Improving a minibinder against a bacterial alpha/beta fold hydrolase

The target is a bacterial alpha/beta fold hydrolase, or possibly one domain of it: MSLASNFESGITIPGTSSHFLDPTEPGGRGHGRLRYITGGTGAPLVLLHTVRTQAEHFRHLIPLVEDRYTVYALDLPGMGYSQIVSGASYGEPVMREAVKKFIARLDLRDLTLLGESMGAVLALTTAADLPDRVRGVLAINPYDYAGGIMRSSLLARFIITGVLAPSIGPILAGLEPKPIMRAVLCGGLVDKTALREDYLDELLRVGRRPGYPTVARSVYASLPTFIAARSRYPEVKAWVRLIYGEKDWSRTLDRQANKQLIPTAKFTQVPSAGHFIVLERPDVPANLLR

The starting minibinder is: MSKEEEFVDVYMKIMEVIAKNPGSKKAIVLAKLLKALFNGEDVDEELVEEVKEVYKEADPDDRELFRRIVKMIKAKRNSEKVRKLLEFLERNS

Predicted complex (target, then binder):
């Protein structure tokens, strides 16, 4: 609506188009209007990004899979070009319901879900809730443990602590200098050139949307709900591939806990890769989707 | 050290003070200075007086941090207020 009418992504992904799915429940108790990118031909593949990113996070993965999949890259509630709903909470249950409603509204079946970070958690929990629709999950570096991005660098730790502080957060709201955003995102990459300048500029532009700082604070404050969501992992009936970067923020114990919760999952560790595998090694999940 | 690297270093150190002292006047004043720097805004008289007050009680590391951020604000907006504030900070380092 307001954002979509005069606002276009600065990232072009050839062969795709941007769409909106309007809510069926006017008055805002749900997730609001959702934006997604779609393209390609084949079985449905839904791509789920993470906090402070958006559907364009998958710009380099999409070309590698669009010949065999109809891709749906969703902007999660309050993020990218999806509606920011005033007063909403952006915890895992709210995000998961939005993903489930997206899948139901498009009537997607025999679906593969791919998620990175918090999106990986949502892919797993959505698969647990929709066993009749979801055939498989690629869960990349699930962000379901305490400390996550704070382990990436002292800078990230201090930023998140400050943003969440009651007296300080409002002063800092919306203050995302480009060099700082670059430094924080590069903390999730072994190959720092994988963070393209135009994508960084796009994230900064989206971050200036009215209300966005409130969404970011709500998502970070809601990390405990993503950790608690692990209780749903044993319920997943779909095939699962757990994909971890060798240099991911997760510790060995975090990865082992998830393997134990999903004992039938196939495990892949990607050498010399960090947290944002779809940015620096999109070839890996693309090959695993063959 | 590049200008970008110098900025990241100052930013990180300010965020460390804020994270470790979230309710302190020092943390609030540093956050206001970051906002002024990011927005390219001048320091108003109230912020000038707050900086001076906190600076007098600050340890040497924090004093250096105040000088560095005010220098950056001056580089973006070289007003009389910011020049005089920096002079005060340098004379009382």
């Amino acid at each position: 609506m307001s954002l979509a009418s005069n606002f276009e992504s600065g990232i072009t992904i050839p062969g795709t188009s941007s769409h909106f799915l309007d809510p069926t429940e006017p008055g805002g108790r749900g997730h609001g209007r959702l934006r997604y990118i779609t393209g390609g031909t084949g079985a449905p593949l839904v791509l789920l990004h993470t906090v402070r990113t958006q559907a364009e996070h998958f710009r380099h993965l999409i070309p590698l899979v669009e010949d065999r999949y109809t891709v749906y890259a969703l902007d999660l509630p309050g993020m990218g070009y999806s509606q920011i709903v005033s007063g909403a909470s952006y915890g895992e249950p709210v995000m998961r319901e939005a993903v489930k409603k997206f899948i139901a509204r498009l009537d997607l079946r025999d679906l593969t879900l791919l998620g990175e970070s918090m999106g990986a958690v949502l892919a797993l929990t959505t698969a647990a809730d929709l066993p009749d629709r979801v055939r498989g999950v690629l869960a990349i570096n699930p962000y379901d443990y305490a400390g996550g991005i704070m382990r990436s660098s002292l800078l990230a730790r201090f930023i998140i602590t400050g943003v969440l502080a009651p007296s300080i957060g409002p002063i800092l709201a919306g203050l995302e200098p480009k060099p700082i955003m670059r430094a924080v995102l590069c903390g999730g990459l072994v190959d720092k050139t994988a963070l393209r300048e135009d994508y960084l500029d796009e994230l900064l532009r989206v971050g200036r949307r009215p209300g966005y700082p409130t969404v970011a604070r709500s998502v970070y404050a809601s990390l405990p709900t993503f950790i608690a969501a692990r209780s749903r992992y044993p319920e997943v009936k779909a095939w699962v591939r757990l994909i971890y970067g060798e240099k991911d923020w997760s510790r060995t114990l975090d990865r082992q806990a998830n393997k134990q919760l999903i004992p039938t999952a196939k495990f892949t560790q990607v050498p010399s890769a960090g947290h944002f595998i779809v940015l620096e090694r999109p070839d890996v999940p693309a090959n695993l989707l063959r | 050290m590049s200008k970008e690297e110098e900025f990241v270093d100052v930013y990180m150190k300010i965020m460390e003070v804020i994270a470790k002292n979230p309710g302190s006047k020092k943390a609030i004043v540093l956050a206001k200075l970051l906002k002024a720097l990011f927005n390219g805004e001048d320091v108003d008289e109230e912020l000038v007086e707050e900086v001076k007050e906190v600076y007098k009680e600050a340890d040497p590391d924090d004093r250096e941090l105040f000088r560095r951020i005010v220098k950056m604000i001056k580089a973006k907006r070289n007003s009389e207020k910011v020049r005089k504030l920096l002079e005060f900070l340098e004379r009382n380092s």

Every structure and outcome here comes from computation rather than measurement.

Problem: With Y11M, in the binder's first helix, is the binder predicted to become less sticky toward the target?

Solution: Yes, it is predicted to be far less sticky. Binder Y11 lies against target L155, I159, P177 and I180, whereas the methionine variant cannot be placed reliably on the target. Methionine is hydrophobic too, so this patch probably needs something more, such as a broad, rigid ring. The starting design remains the parent sequence, the one on which the next swap is made.

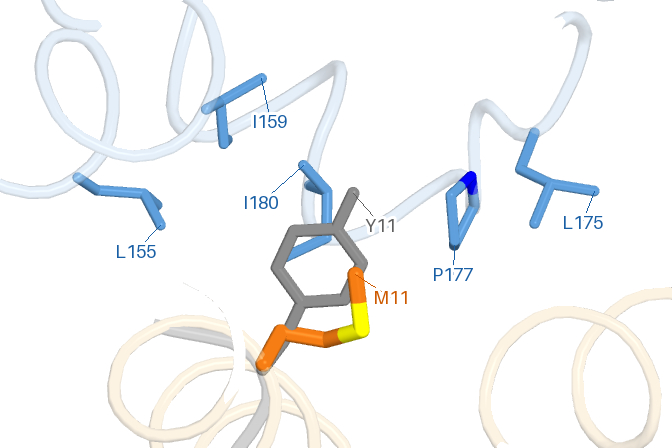
Y11M, with the old side chain in gray, the new one in orange, and target L155, I159, L175, P177 and I180 in blue. Here and below, any dashes link polar atoms that lie close in one sampled model; the discussion ignores those that don't recur across predictions.

Problem: Is A19Y, further along the first helix, expected to bind better than, worse than or the same as the parent sequence?

Solution: About the same, by prediction. Binder A19 touches target F158 and T161, and tyrosine keeps both while also reaching R157. There seems to be room for a large side chain here, but the added contact brings no clear benefit. The parent sequence keeps alanine.

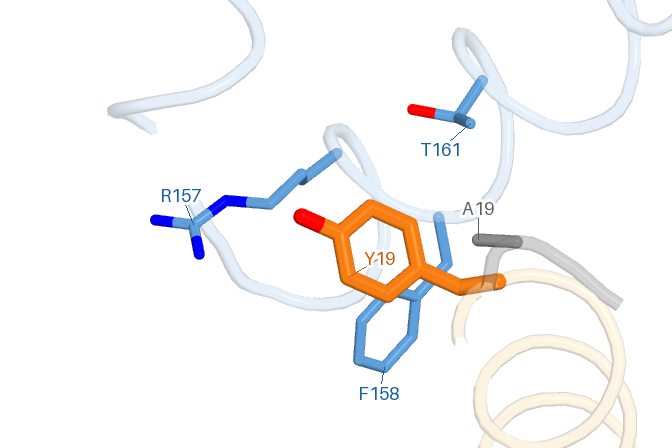
A19Y beside target R157, F158 and T161.

Problem: Would Y11K, in the first helix, hurt how this binder sticks?

Solution: Yes, it is predicted to hurt badly. With lysine replacing the tyrosine that rests on target L155, I159, P177 and I180, no dependable bound arrangement emerges. Like methionine, lysine lacks the ring, and burying its charge among nonpolar residues is likely a further cost. Binder Y11 stays.

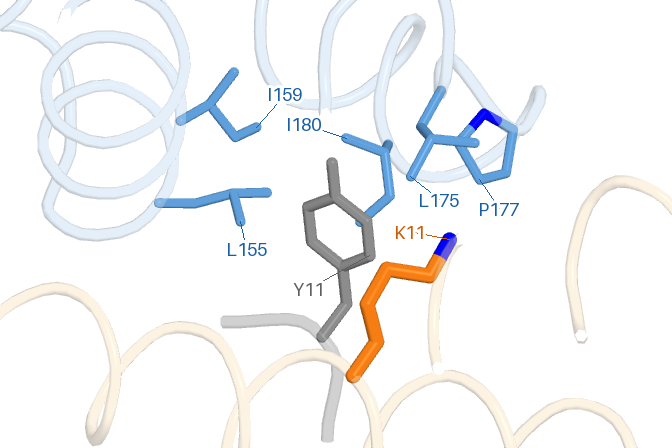
Y11K with target L155, I159, L175, P177 and I180.

Problem: Is the binder improved by E4W, near the start of its first helix?

Solution: It appears not; predicted binding worsens sharply. Binder E4 leans on target P179 and forms a salt bridge with R182. Tryptophan cannot supply that charge pairing and is much bulkier. Either could matter, but the variant's placement is too uncertain to tell. The swap is dropped.

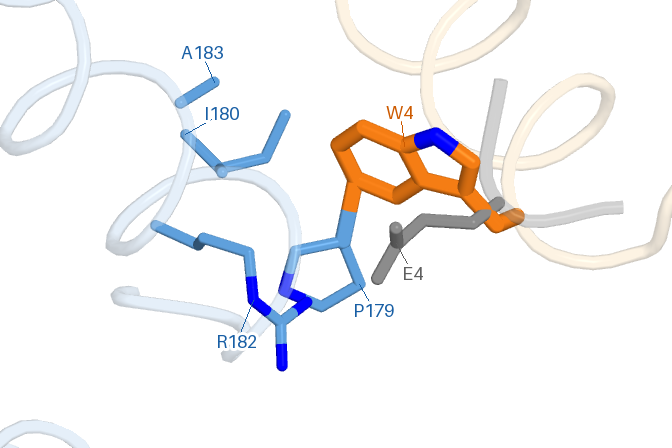
E4W near target P179, I180, R182 and A183.

Problem: Does K35P, in the binder's second helix, loosen its modelled hold on the target?

Solution: Yes, the modelled hold is far weaker. Binder K35 lies along target I171 and L175, presumably using the hydrocarbon part of its side chain. The proline variant finds no convincing position on the target. Proline has less reach and lacks the backbone hydrogen-bond donor a helix needs, so it may disturb the helix as well as the contact. Lysine stays.

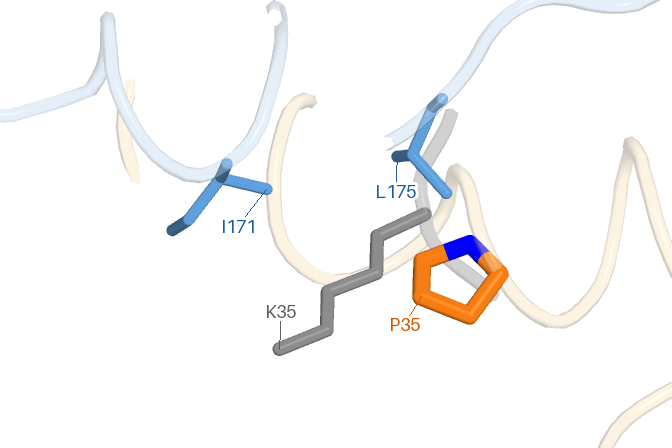
K35P opposite target I171 and L175.

Problem: How does K32Y, in the second helix, compare with the parent sequence: better, worse or the same?

Solution: Far better, in predicted binding. Binder K32 only grazes target I171, while tyrosine settles against it. An aromatic face plausibly suits isoleucine better than a flexible, charged chain does. The interface also shifts elsewhere: binder I18 picks up target L172, binder P22 picks up target A165, and binder A31 lets go of target I171. The K32Y variant becomes the parent sequence.

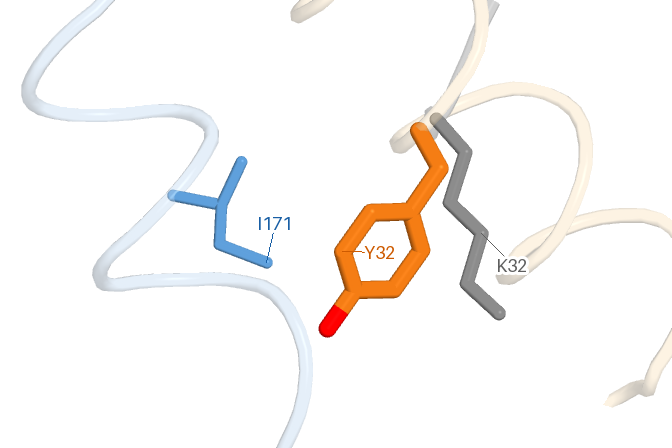
K32Y next to target I171.

Problem: Would M12F, in the first helix, be expected to harm binding?

Solution: No, it is predicted to help, actually. In the parent sequence, binder M12 meets target L154, L155 and F158, and phenylalanine has the same partners. The contacts alone do not explain the gain, though a rigid ring may fit the leucines and their aromatic neighbor more snugly. M12F is carried forward alongside K32Y.

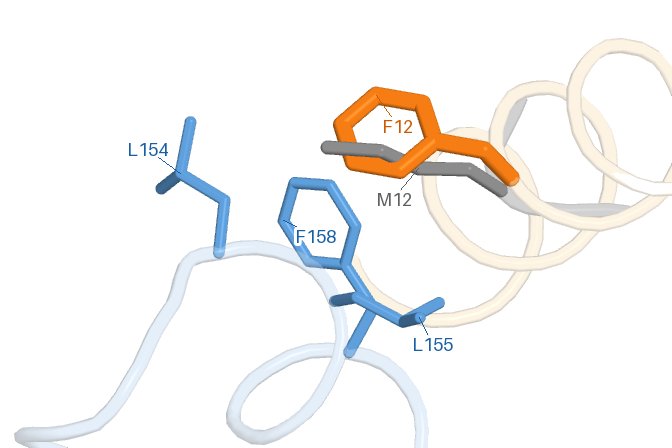
M12F with target L154, L155 and F158.

Problem: Does E16Q, in the first helix, improve the binder?

Solution: It appears not; computed binding hardly changes. Glutamate and glutamine both rest against target F158. They are nearly the same shape, which suggests that the negative charge matters little to this contact. The parent sequence retains E16.

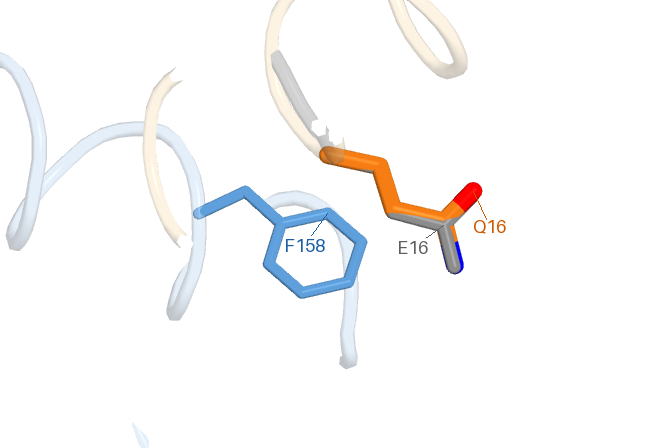
E16Q beside target F158.

Problem: With P22W, in the loop between the binder's first and second helices, does predicted stickiness fall?

Solution: Yes, the binder is predicted to be less sticky. Binder P22 touches target A165. Tryptophan spreads across target T161, L164, A165 and P166 and hydrogen-bonds to the backbone of T161, so the contacts do not account for the decline. Perhaps proline's rigidity holds the loop in a useful shape. The swap is set aside.

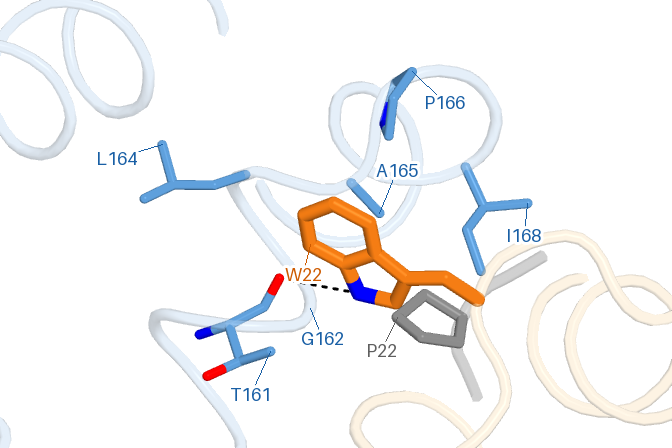
P22W with target T161, G162, L164, A165, P166 and I168.

Problem: Is V8R, in the first helix, better than, worse than or level with the parent sequence?

Solution: Far worse, in modelled binding. Binder V8 sits against target I180, while arginine gives up that contact and meets P179 instead. A compact nonpolar side chain probably fits this hydrophobic spot in a way that a long, charged one cannot. Valine is kept.

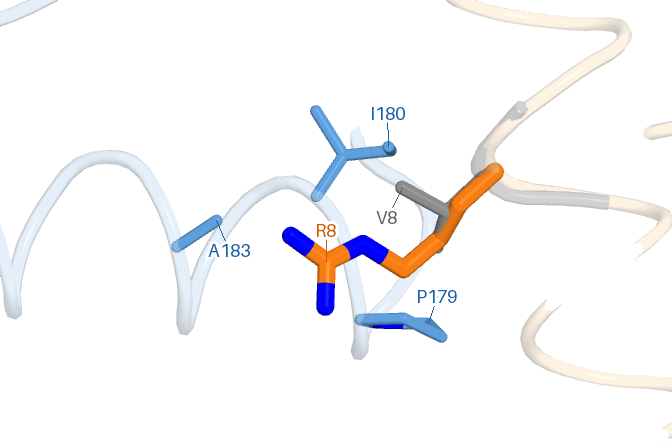
V8R near target P179, I180 and A183.

Problem: Would Y32K, in the second helix, weaken the binder's expected grip?

Solution: Yes, it is predicted to weaken it greatly. The restored lysine only brushes target I171, where tyrosine makes firm contact. Binder P22 also loses target A165, and binder A31 trades target I168 for I171 and L172. This reversal supports the idea that the ring helps seat the surrounding interface. Y32 stays in the parent sequence.

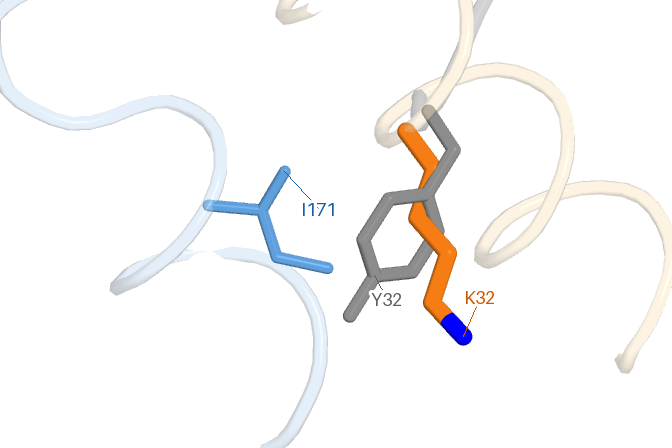
Y32K next to target I171.

Problem: Is the binder improved by I28L, in its second helix?

Solution: It appears not; predicted binding worsens. Binder I28 presses on target I168, whereas leucine merely skims I168 and I171. The contacts of binder P22 with target A165 and binder A31 with target I168 also disappear. Leucine and isoleucine are the same size but branch differently, so shape seems to count here beyond hydrophobicity. Isoleucine remains.

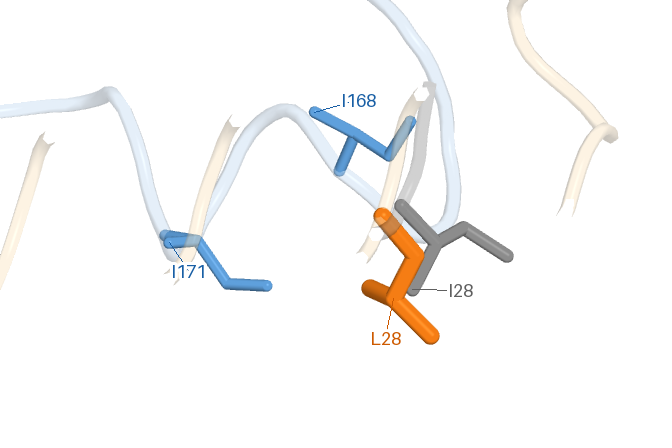
I28L opposite target I168 and I171.

Problem: Does G23E, in the loop after the first helix, make the modelled binder less sticky?

Solution: No, it is predicted to become stickier. Binder G23 has no consistent contact with the target. Glutamate reaches target P166 and hydrogen-bonds to both the backbone and the side chain of S167. Its carboxylate is a good hydrogen-bond acceptor, which likely suits this polar spot beside an otherwise greasy surface. G23E joins K32Y and M12F in the parent sequence.

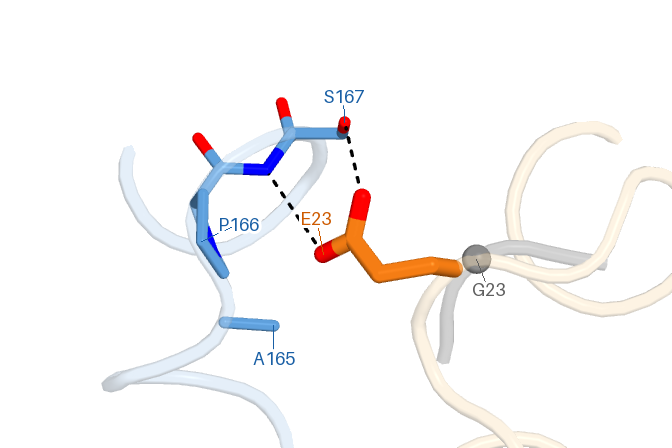
G23E with target A165, P166 and S167.

Problem: Is E23K, at the same loop position, better than, worse than or the same as the parent sequence?

Solution: Worse, according to the prediction. Lysine loses the contact with target P166 and the hydrogen bonds to S167, and finds no lasting partner of its own. Its charged tip donates hydrogen bonds but cannot accept them, suggesting that glutamate's advantage comes from its chemistry more than its length. E23 is retained.

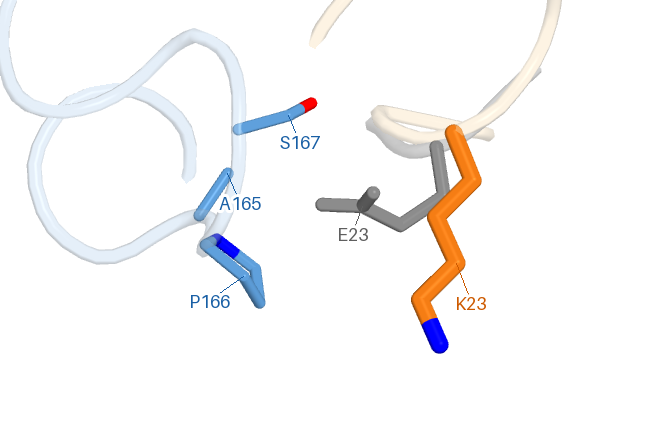
E23K with target A165, P166 and S167.

Problem: Would A31Y, in the second helix, hurt how the binder sticks?

Solution: Yes, it is predicted to hurt severely. Binder A31 nestles against target I168, and the tyrosine variant yields no trustworthy model of the complex. The helix probably approaches the target too closely here to admit a large ring. Alanine stays.

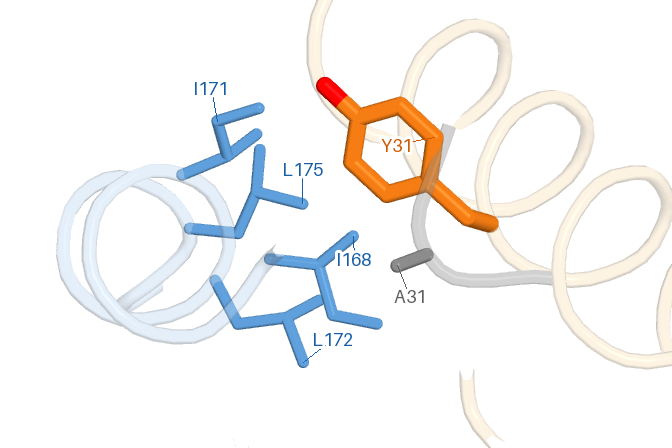
A31Y near target I168, I171, L172 and L175.

The best design overall carries M12F, G23E and K32Y. Its interface is confidently modelled, and it is predicted to bind far better than the starting design.

Its sequence is: MSKEEEFVDVYFKIMEVIAKNPESKKAIVLAYLLKALFNGEDVDEELVEEVKEVYKEADPDDRELFRRIVKMIKAKRNSEKVRKLLEFLERNS

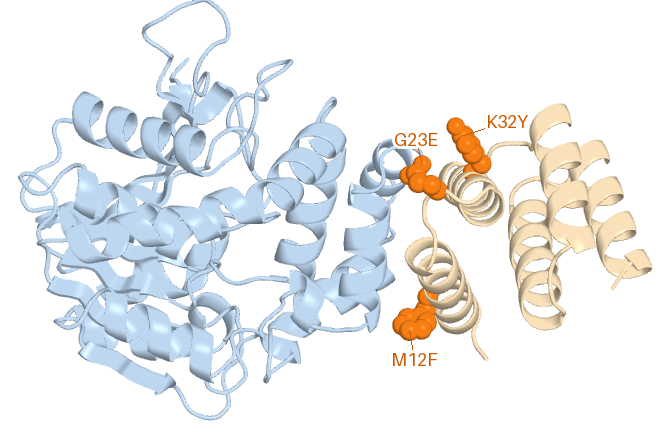
The whole final complex, with the target in pale blue, the binder in pale orange and the side chains that differ from the start as orange spheres.

The predictions favor a binder that covers this target's largely hydrophobic surface with well-fitted side chains from two helices. On the first helix, that means tyrosine at position 11 against target L155, I159, P177 and I180, phenylalanine at 12 against target L154, L155 and F158, and a compact nonpolar residue at 8. Glutamate is preferred to tryptophan at 4, although in the final model it touches target P179 without the salt bridge to R182. Binder F7, M15, I18 and F38 add hydrophobic contacts, but no trial tests them.

On the second helix, the predictions favor isoleucine at 28 and a small residue at 31, both facing target I168, tyrosine at 32 against target I171, and a helix-compatible residue such as lysine at 35. In the binder's loop, they favor proline at 22 and a hydrogen-bond acceptor such as glutamate at 23 to pair with target S167. Binder positions 16 and 19 tolerate the swaps tried without gaining from them.

The changes to avoid, by the same predictions, are losing the ring at 11 or 32, placing a positive charge at 8, 11, 23 or 32, putting proline at 35, and adding a bulky aromatic at 4, 22 or 31. Touching more of the target is not enough, since each side chain also has to suit the shape and chemistry of the spot it meets.